The target is the transcriptional regulator MraZ from an Erysipelotrichia bacterium.

Target sequence: MWKGGEKSMFSGQYQHNLDAKGRIAVPAKFRNELGDIAVVTRHVDGCLSIFSQQTWDIEEKRLYSLDRNKKAVRLLIDFKLSKLYKLSFDAQGRINLPTELIEVANLEKECVFTGALDEIKLWSKEAWDNREQQIENIDMAEMIEGL

Starting minibinder sequence: SSKEAQMEFLEAIVELMEGTEVPESLKQKLEEILKLREELSDEKFQGKLVEYIEELIEIDEEQAQ

Backbone model:
């Protein structure tokens, strides 16, 4: 199996519970692809993003390449890095989410991990159910008809 | 405050747009985001502005080539 320089690929969904101490088990299949640490930050869709260190290194290099004399670039960097945490797994395969991340994603006891190519998303069950329902309610006939 | 942060993002968007040849589709996208302000929480609206900034930065970088 080839691993050097390869992008992580995540797919599927898994429901796990967040405990009272802020710990949540990462699905073994996802943990195997993440390696030793999970890089966790907020996502614009109201969930958390979880990256492998390799995937995050690529994004970090991109951010370094931007012109920081532009205010928009500095604000983007502040947004992405101010709530970024690098978390290790305990013996049970759990990460311990800082309260700040639990709050920004409105996580409750029931959570859903979803694979999204080079990242994992972590949602409250309620937020994920709403997202799935929106997808199922898209009127594809009207969208095609407008062609 | 979150309102102050939103204003900073909007000001940064306007500033970047002044130095960038922004496609009309992207200008219209900003208008749609602004219409969502009262429907979204402060955090979700800020997220939309950040996403828009990323798109603008990408266009700006392409034009610098």
């Amino acid at each position: 199996m080839w691993k050097g320089g390869e992008k992580s690929m995540f797919s599927g969904q898994y429901q796990h519970n967040l405990d009272a101490k802020g710990r949540i088990a990462v699905p073994a299949k996802f943990r195997n692809e993440l390696g030793d640490i999970a890089v966790v930050t907020r996502h614009v869709d109201g969930c958390l993003s979880i990256f492998s260190q390799q995937t995050w290194d690529i994004e970090e290099k991109r951010l370094y390449s931007l012109d920081r004399n532009k205010k928009a670039v500095r604000l983007l960097i502040d947004f992405k890095l101010s709530k970024l945490y690098k978390l290790s797994f305990d013996a049970q395969g759990r990460i311990n989410l800082p309260t700040e991340l639990i709050e920004v994603a409105n996580l409750e006891k029931e959570c859903v991990f979803t694979g999204a190519l080079d990242e994992i998303k972590l949602w409250s069950k309620e937020a994920w159910d709403n997202r799935e329902q929106q997808i199922e309610n898209i009127d594809m006939a009207e969208m095609i008809e407008g062609l | 405050s979150s309102k102050e942060a939103q204003m900073e993002f909007l000001e940064a968007i306007v500033e970047l747009m002044e130095g960038t040849e922004v496609p009309e589709s992207l200008k219209q996208k900003l208008e749609e985001i602004l219409k969502l302000r009262e429907e979204l929480s402060d955090e979700k609206f800020q997220g939309k502005l950040v996403e828009y900034i990323e798109e603008l930065i990408e266009i700006d970088e392409e034009q610098a080539q």

All structures here are computed rather than measured, and every verdict on binding rests on a score predicted for the interface.

## Variant 1: L16K

Binder L16, on helix 1, grazes target K70 and A72. With L16K, the design comes out far behind the starting incumbent in the prediction. The lysine lies near target K70, so it probably adds charge repulsion while removing a nonpolar side chain.

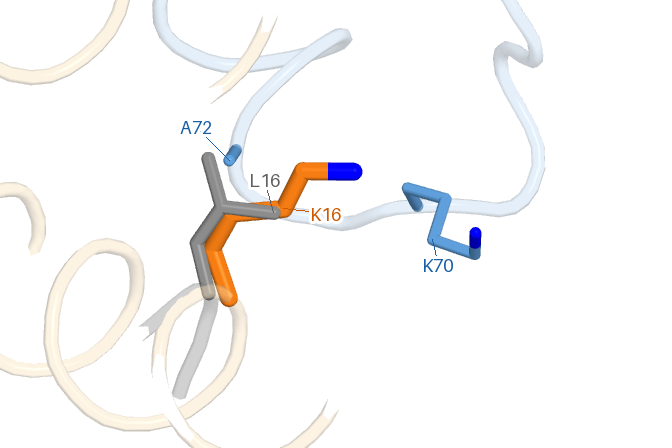
L16K beside target K70 and A72, with the old side chain in gray, the new one in orange and target residues in blue. The close-ups each come from a single predicted structure, whose polar contacts are dashed; the text goes by what most predictions agree on, which may be fewer bonds.

## Variant 2: E15D/L16S

On helix 1, binder E15 lightly touches target K71, and L16 brushes K70 and A72. The variant is inferior by the score. D15 has no lasting contact, S16 only skims A72, and binder E51 comes near the like-charged target D45. Either shortened side chain could be responsible.

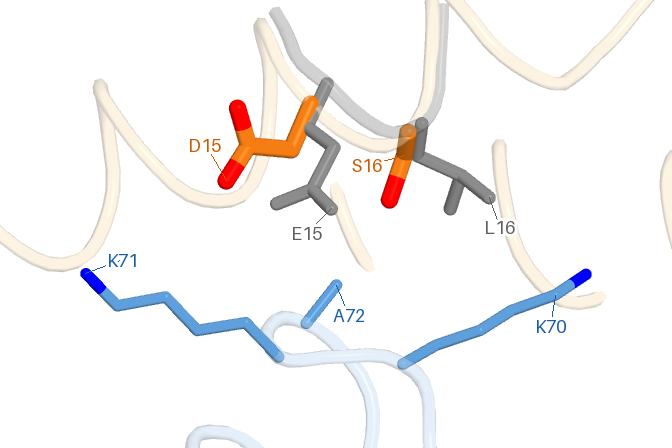
E15D/L16S with target K70, K71 and A72.

## Variant 3: L16S/E54D

L16S returns alongside a swap on helix 3. There, binder E54 forms salt bridges with target R62 and K80 and rests against L76, although it also lies near the acidic E59. The pair falls far behind in the prediction, and no reliable binding pose emerges. Aspartate may be too short to reach both basic partners, but its effect is not separated from that of L16S.

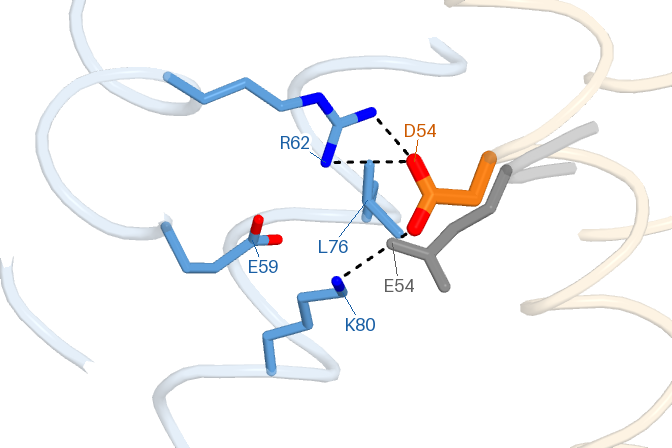
E54D with target E59, R62, L76 and K80.

## Variant 4: E8T/A12V

Binder E8, on helix 1, grazes target K71 and L75, while A12 sits against K71 and A72. By the score, the variant is inferior. T8 makes no steady contact, and V12 meets A72 and L75. Target K71 trades its salt bridge with binder E11 for one with E15, binder I57 gains target A72, and binder K44 approaches the like-charged target R131. The changes suggest that the binder settles differently.

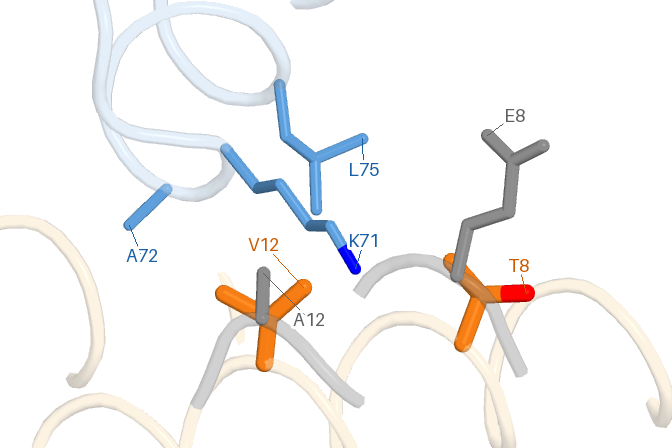
E8T/A12V with target K71, A72 and L75.

## Variant 5: F9L/P23K

Binder F9, on helix 1, lies against target L75, whereas P23 is in a loop with no persistent target contact. This variant comes out behind in the prediction. L9 still meets L75, and K23 makes no steady contact either. A smaller nonpolar surface or an altered loop might matter, but the contacts leave the loss unexplained.

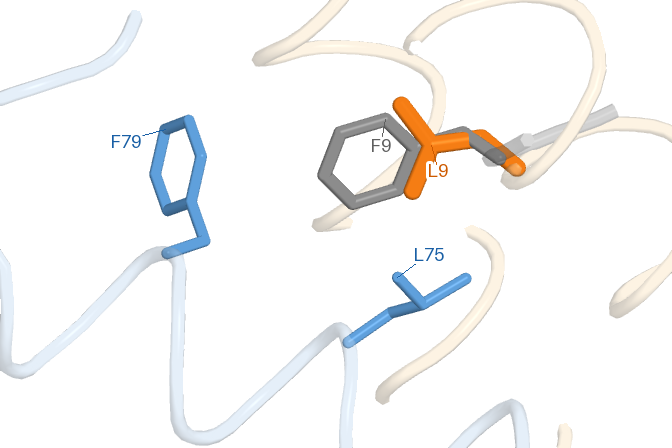
F9L with target L75 and F79.

## Variant 6: E8D/E54A

These swaps replace binder E8, at the edge of target K71 and L75, and E54, which bridges R62 and K80 and touches L76. The result is far inferior by the score. A54 keeps the L76 contact but loses both salt bridges. D8 gains a bridge to K71, and binder I57 picks up target A72. The lost bridges are the likeliest cause, though neither swap is tested alone.

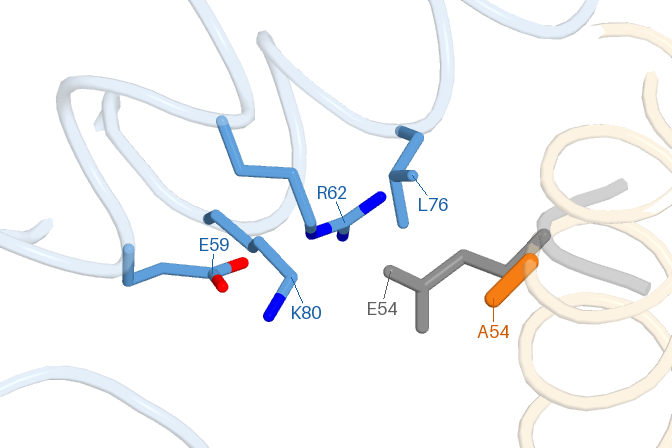
E54A with target E59, R62, L76 and K80.

## Variant 7: A12V

Binder A12, nestled against target K71 and A72, is now swapped on its own. The prediction puts the variant behind the incumbent. V12 keeps both contacts and adds L75, and binder I57 reaches target A72, but the salt bridge from binder E11 to target K71 disappears, as in variant 4. The branched side chain probably takes up too much room where helix 1 approaches the target.

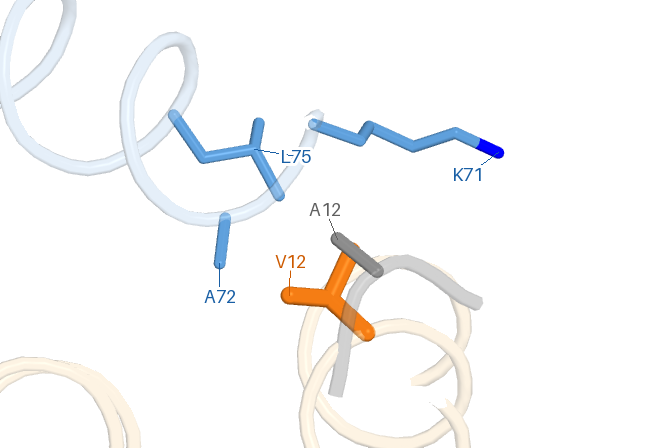
A12V with target K71, A72 and L75.

## Variant 8: D60A

Binder D60, on helix 3, forms a salt bridge with target K70. Its swap to alanine leaves the design about level by the score, and the incumbent stays. A60 only brushes K70, while binder I57 gains target A72. The bridge seems dispensable, perhaps because water competes for both charges.

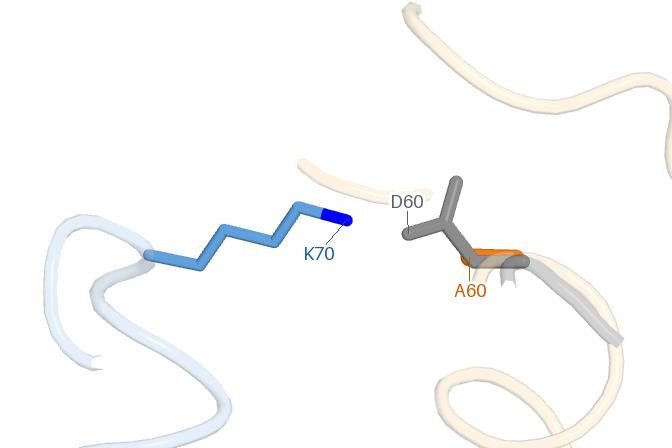
D60A with target K70.

## Variant 9: L16E

Binder L16, in light contact with target K70 and A72, becomes an acid. The variant comes out behind in the prediction. E16 does form a salt bridge with K70, while binder E51 draws near the like-charged target D45. Since both lysine and glutamate do worse than leucine, nonpolar surface probably matters more here than an opposite charge.

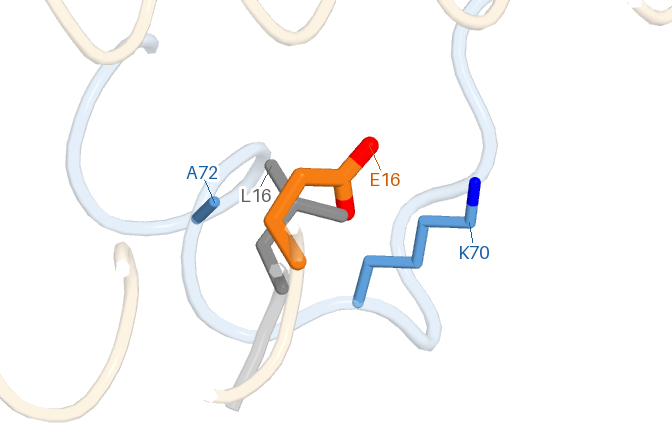
L16E with target K70 and A72.

## Variant 10: A12G/L16Y

Binder A12 rests on target K71 and A72, and L16, one helical turn away, skims K70 and A72. Swapping both is superior by the score, and this variant becomes the incumbent.

G12 only grazes K71 and A72, while Y16 packs against K70 and A72. Binder E8 gains a salt bridge to K71 and firmer contact with L75. Binder I57 loses target V73, however, and binder E51 nears target D45. Glycine may let helix 1 sit closer while the aromatic ring covers the hydrocarbon stem of K70, but neither swap can be credited alone.

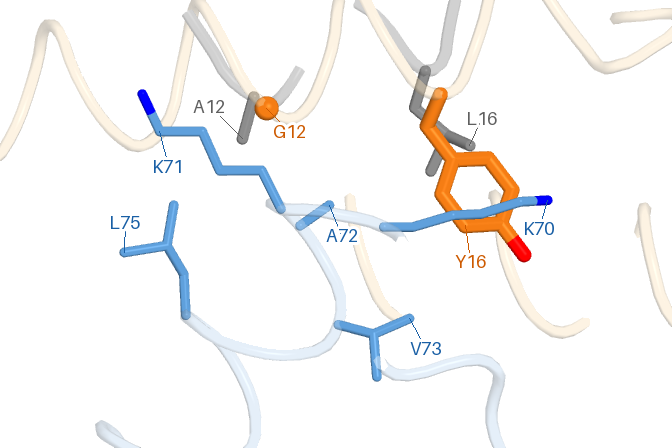
A12G/L16Y with target K70, K71, A72, V73 and L75.

## Variant 11: E8Q/Y16Q

In the new incumbent, binder E8 bridges to target K71 and lies against K71 and L75, while Y16 covers K70 and A72. With glutamine at both positions, the design is far inferior by the score. The prediction finds no dependable pose. Losing a charge and an aromatic ring together plausibly loosens the hold of helix 1.

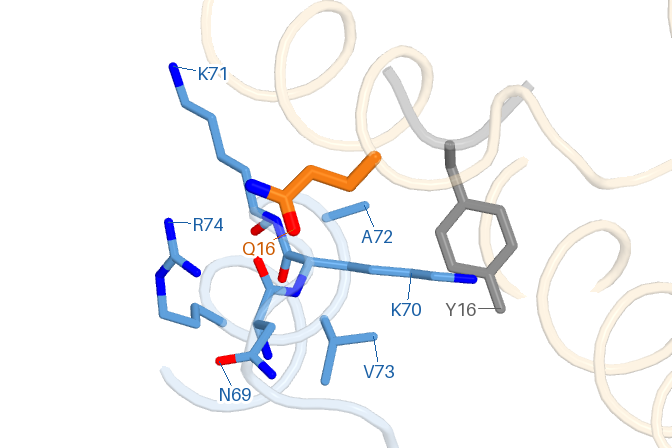
Y16Q, laid onto the earlier design's pose, with target residues N69 through R74.

## Variant 12: E8S/I53M

Binder E8 engages target K71 and L75, and I53, on helix 3, packs against A72 and L76. The variant comes out far behind in the prediction. S8 keeps L75 but loses K71, and M53 keeps A72 but shifts from L76 to L75. Binder E61 gains a bridge to target R62 and contact with L66. The missing K71 bridge, a poorer fit of the flexible methionine, or both may outweigh those gains.

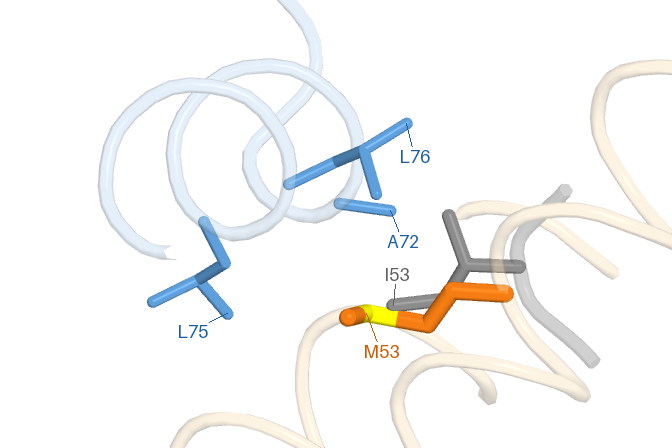
I53M with target A72, L75 and L76.

## Variant 13: Y16K

Binder Y16, which lies across target K70 and A72, is swapped alone. By the score, lysine is far inferior. K16 only grazes A72, and the bridge from binder D60 to target K70 is lost, although binder E61 gains one to target R62. Because D60A is tolerated in the starting design, the lost ring packing is the likelier cause.

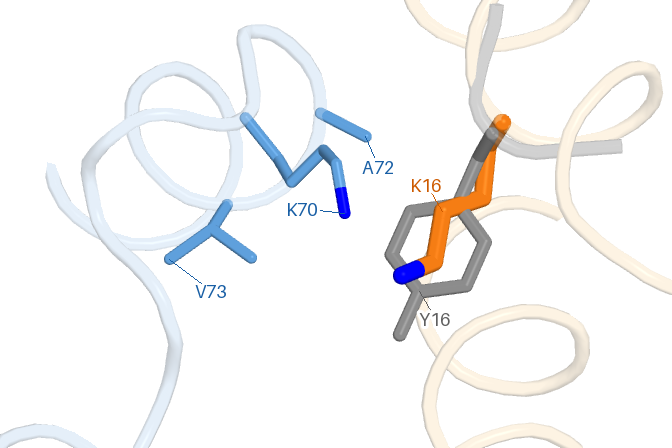
Y16K with target K70, A72 and V73.

## Variant 14: F9Y

Binder F9, resting on target L75, receives a hydroxyl group. The variant comes out roughly even in the prediction and is not carried forward. Y9 keeps the L75 contact, and binder E61 adds a bridge to target R62 and contact with L66. Either aromatic ring appears able to cover this leucine.

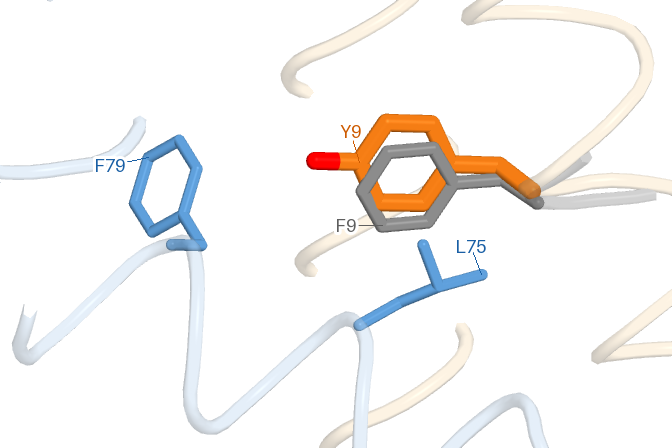
F9Y with target L75 and F79.

## Variant 15: E58A

Binder E58, on helix 3, has no sustained contact with the target. The swap to alanine is about equal by the score, so the incumbent remains. A58 has no steady contact either, which suggests that the interface asks little of this position.

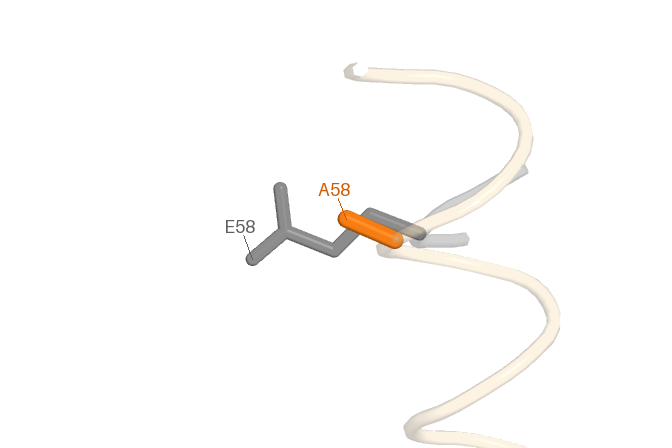
E58A, with no target residue close enough to be drawn.

## Variant 16: I13Q

Binder I13, on helix 1, makes only slight contact with target A72. The prediction places I13Q far behind and yields no trustworthy pose. So light a contact does not explain the loss. Isoleucine may instead help hold the binder's own helices together, a role poorly suited to polar glutamine.

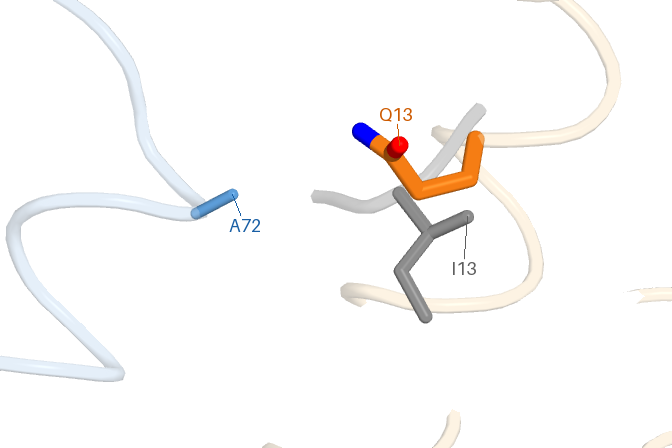
I13Q, laid onto the earlier design's pose, with target A72.

## Variant 17: E15D/D60L

In the incumbent, binder E15 hydrogen-bonds to the backbone of target K71, and D60 pairs with K70. The variant is far inferior by the score, and its placement on the target is uncertain. Aspartate may fall short of the backbone, or leucine may fit badly where alanine was tolerated. The two effects cannot be separated.

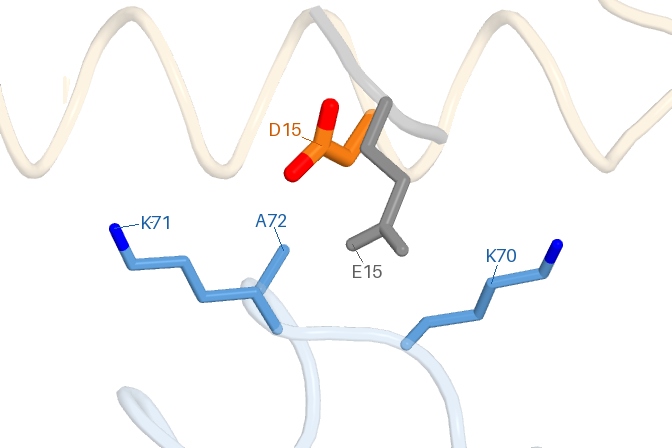
E15D with target K70, K71 and A72.

## Variant 18: K44L

Binder K44, on helix 3, makes no steady target contact. K44L comes out ahead in the prediction and becomes the incumbent. L44 packs against target D45, in the loop that also carries V44. Leucine cannot pair with the acid's charge, so the gain probably comes from close packing that the flexible lysine does not provide.

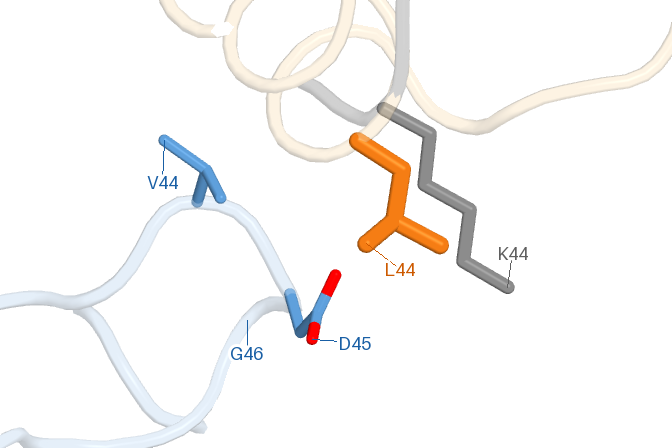
K44L with target V44, D45 and G46.

## The final design

The best design overall carries A12G/L16Y/K44L. It is far superior to the starting design by the score, and its interface is predicted with confidence.

Final sequence: SSKEAQMEFLEGIVEYMEGTEVPESLKQKLEEILKLREELSDELFQGKLVEYIEELIEIDEEQAQ

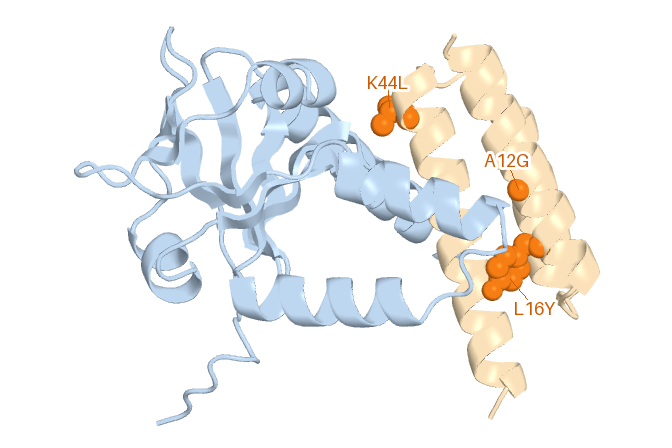
The final complex, with the target in pale blue, the binder in pale orange and the side chains changed by A12G/L16Y/K44L as orange spheres.

## What the target wants

The predictions favor a binder that meets the target with helices 1 and 3. On helix 1, they favor a very small residue at position 12 together with tyrosine at 16, against target K70 and A72. Binder E8 and E11 pair with target K71, E15 reaches its backbone, and either phenylalanine or tyrosine at 9 covers target L75. Binder I13 is best kept despite its slight contact.

On helix 3, binder V50, I53 and I57 supply nonpolar packing against target V44, F79, A72, L76 and L66, and binder Q46 also touches F79. Leucine at 44 adds contact with target D45. Glutamate at 54 spans target R62 and K80, and both variants that replace it fall far behind, though each carries a second swap. Positions 58 and 60 accept alanine.

The predictions disfavor valine at 12, glutamine at 13 and either charge at 16, especially lysine. Small polar residues at 16, aspartate at 15 and removal of the acid at 8 also accompany losses, but only in paired swaps. An added salt bridge does not by itself ensure better predicted binding, and both improvements come with new packing by a large, uncharged side chain.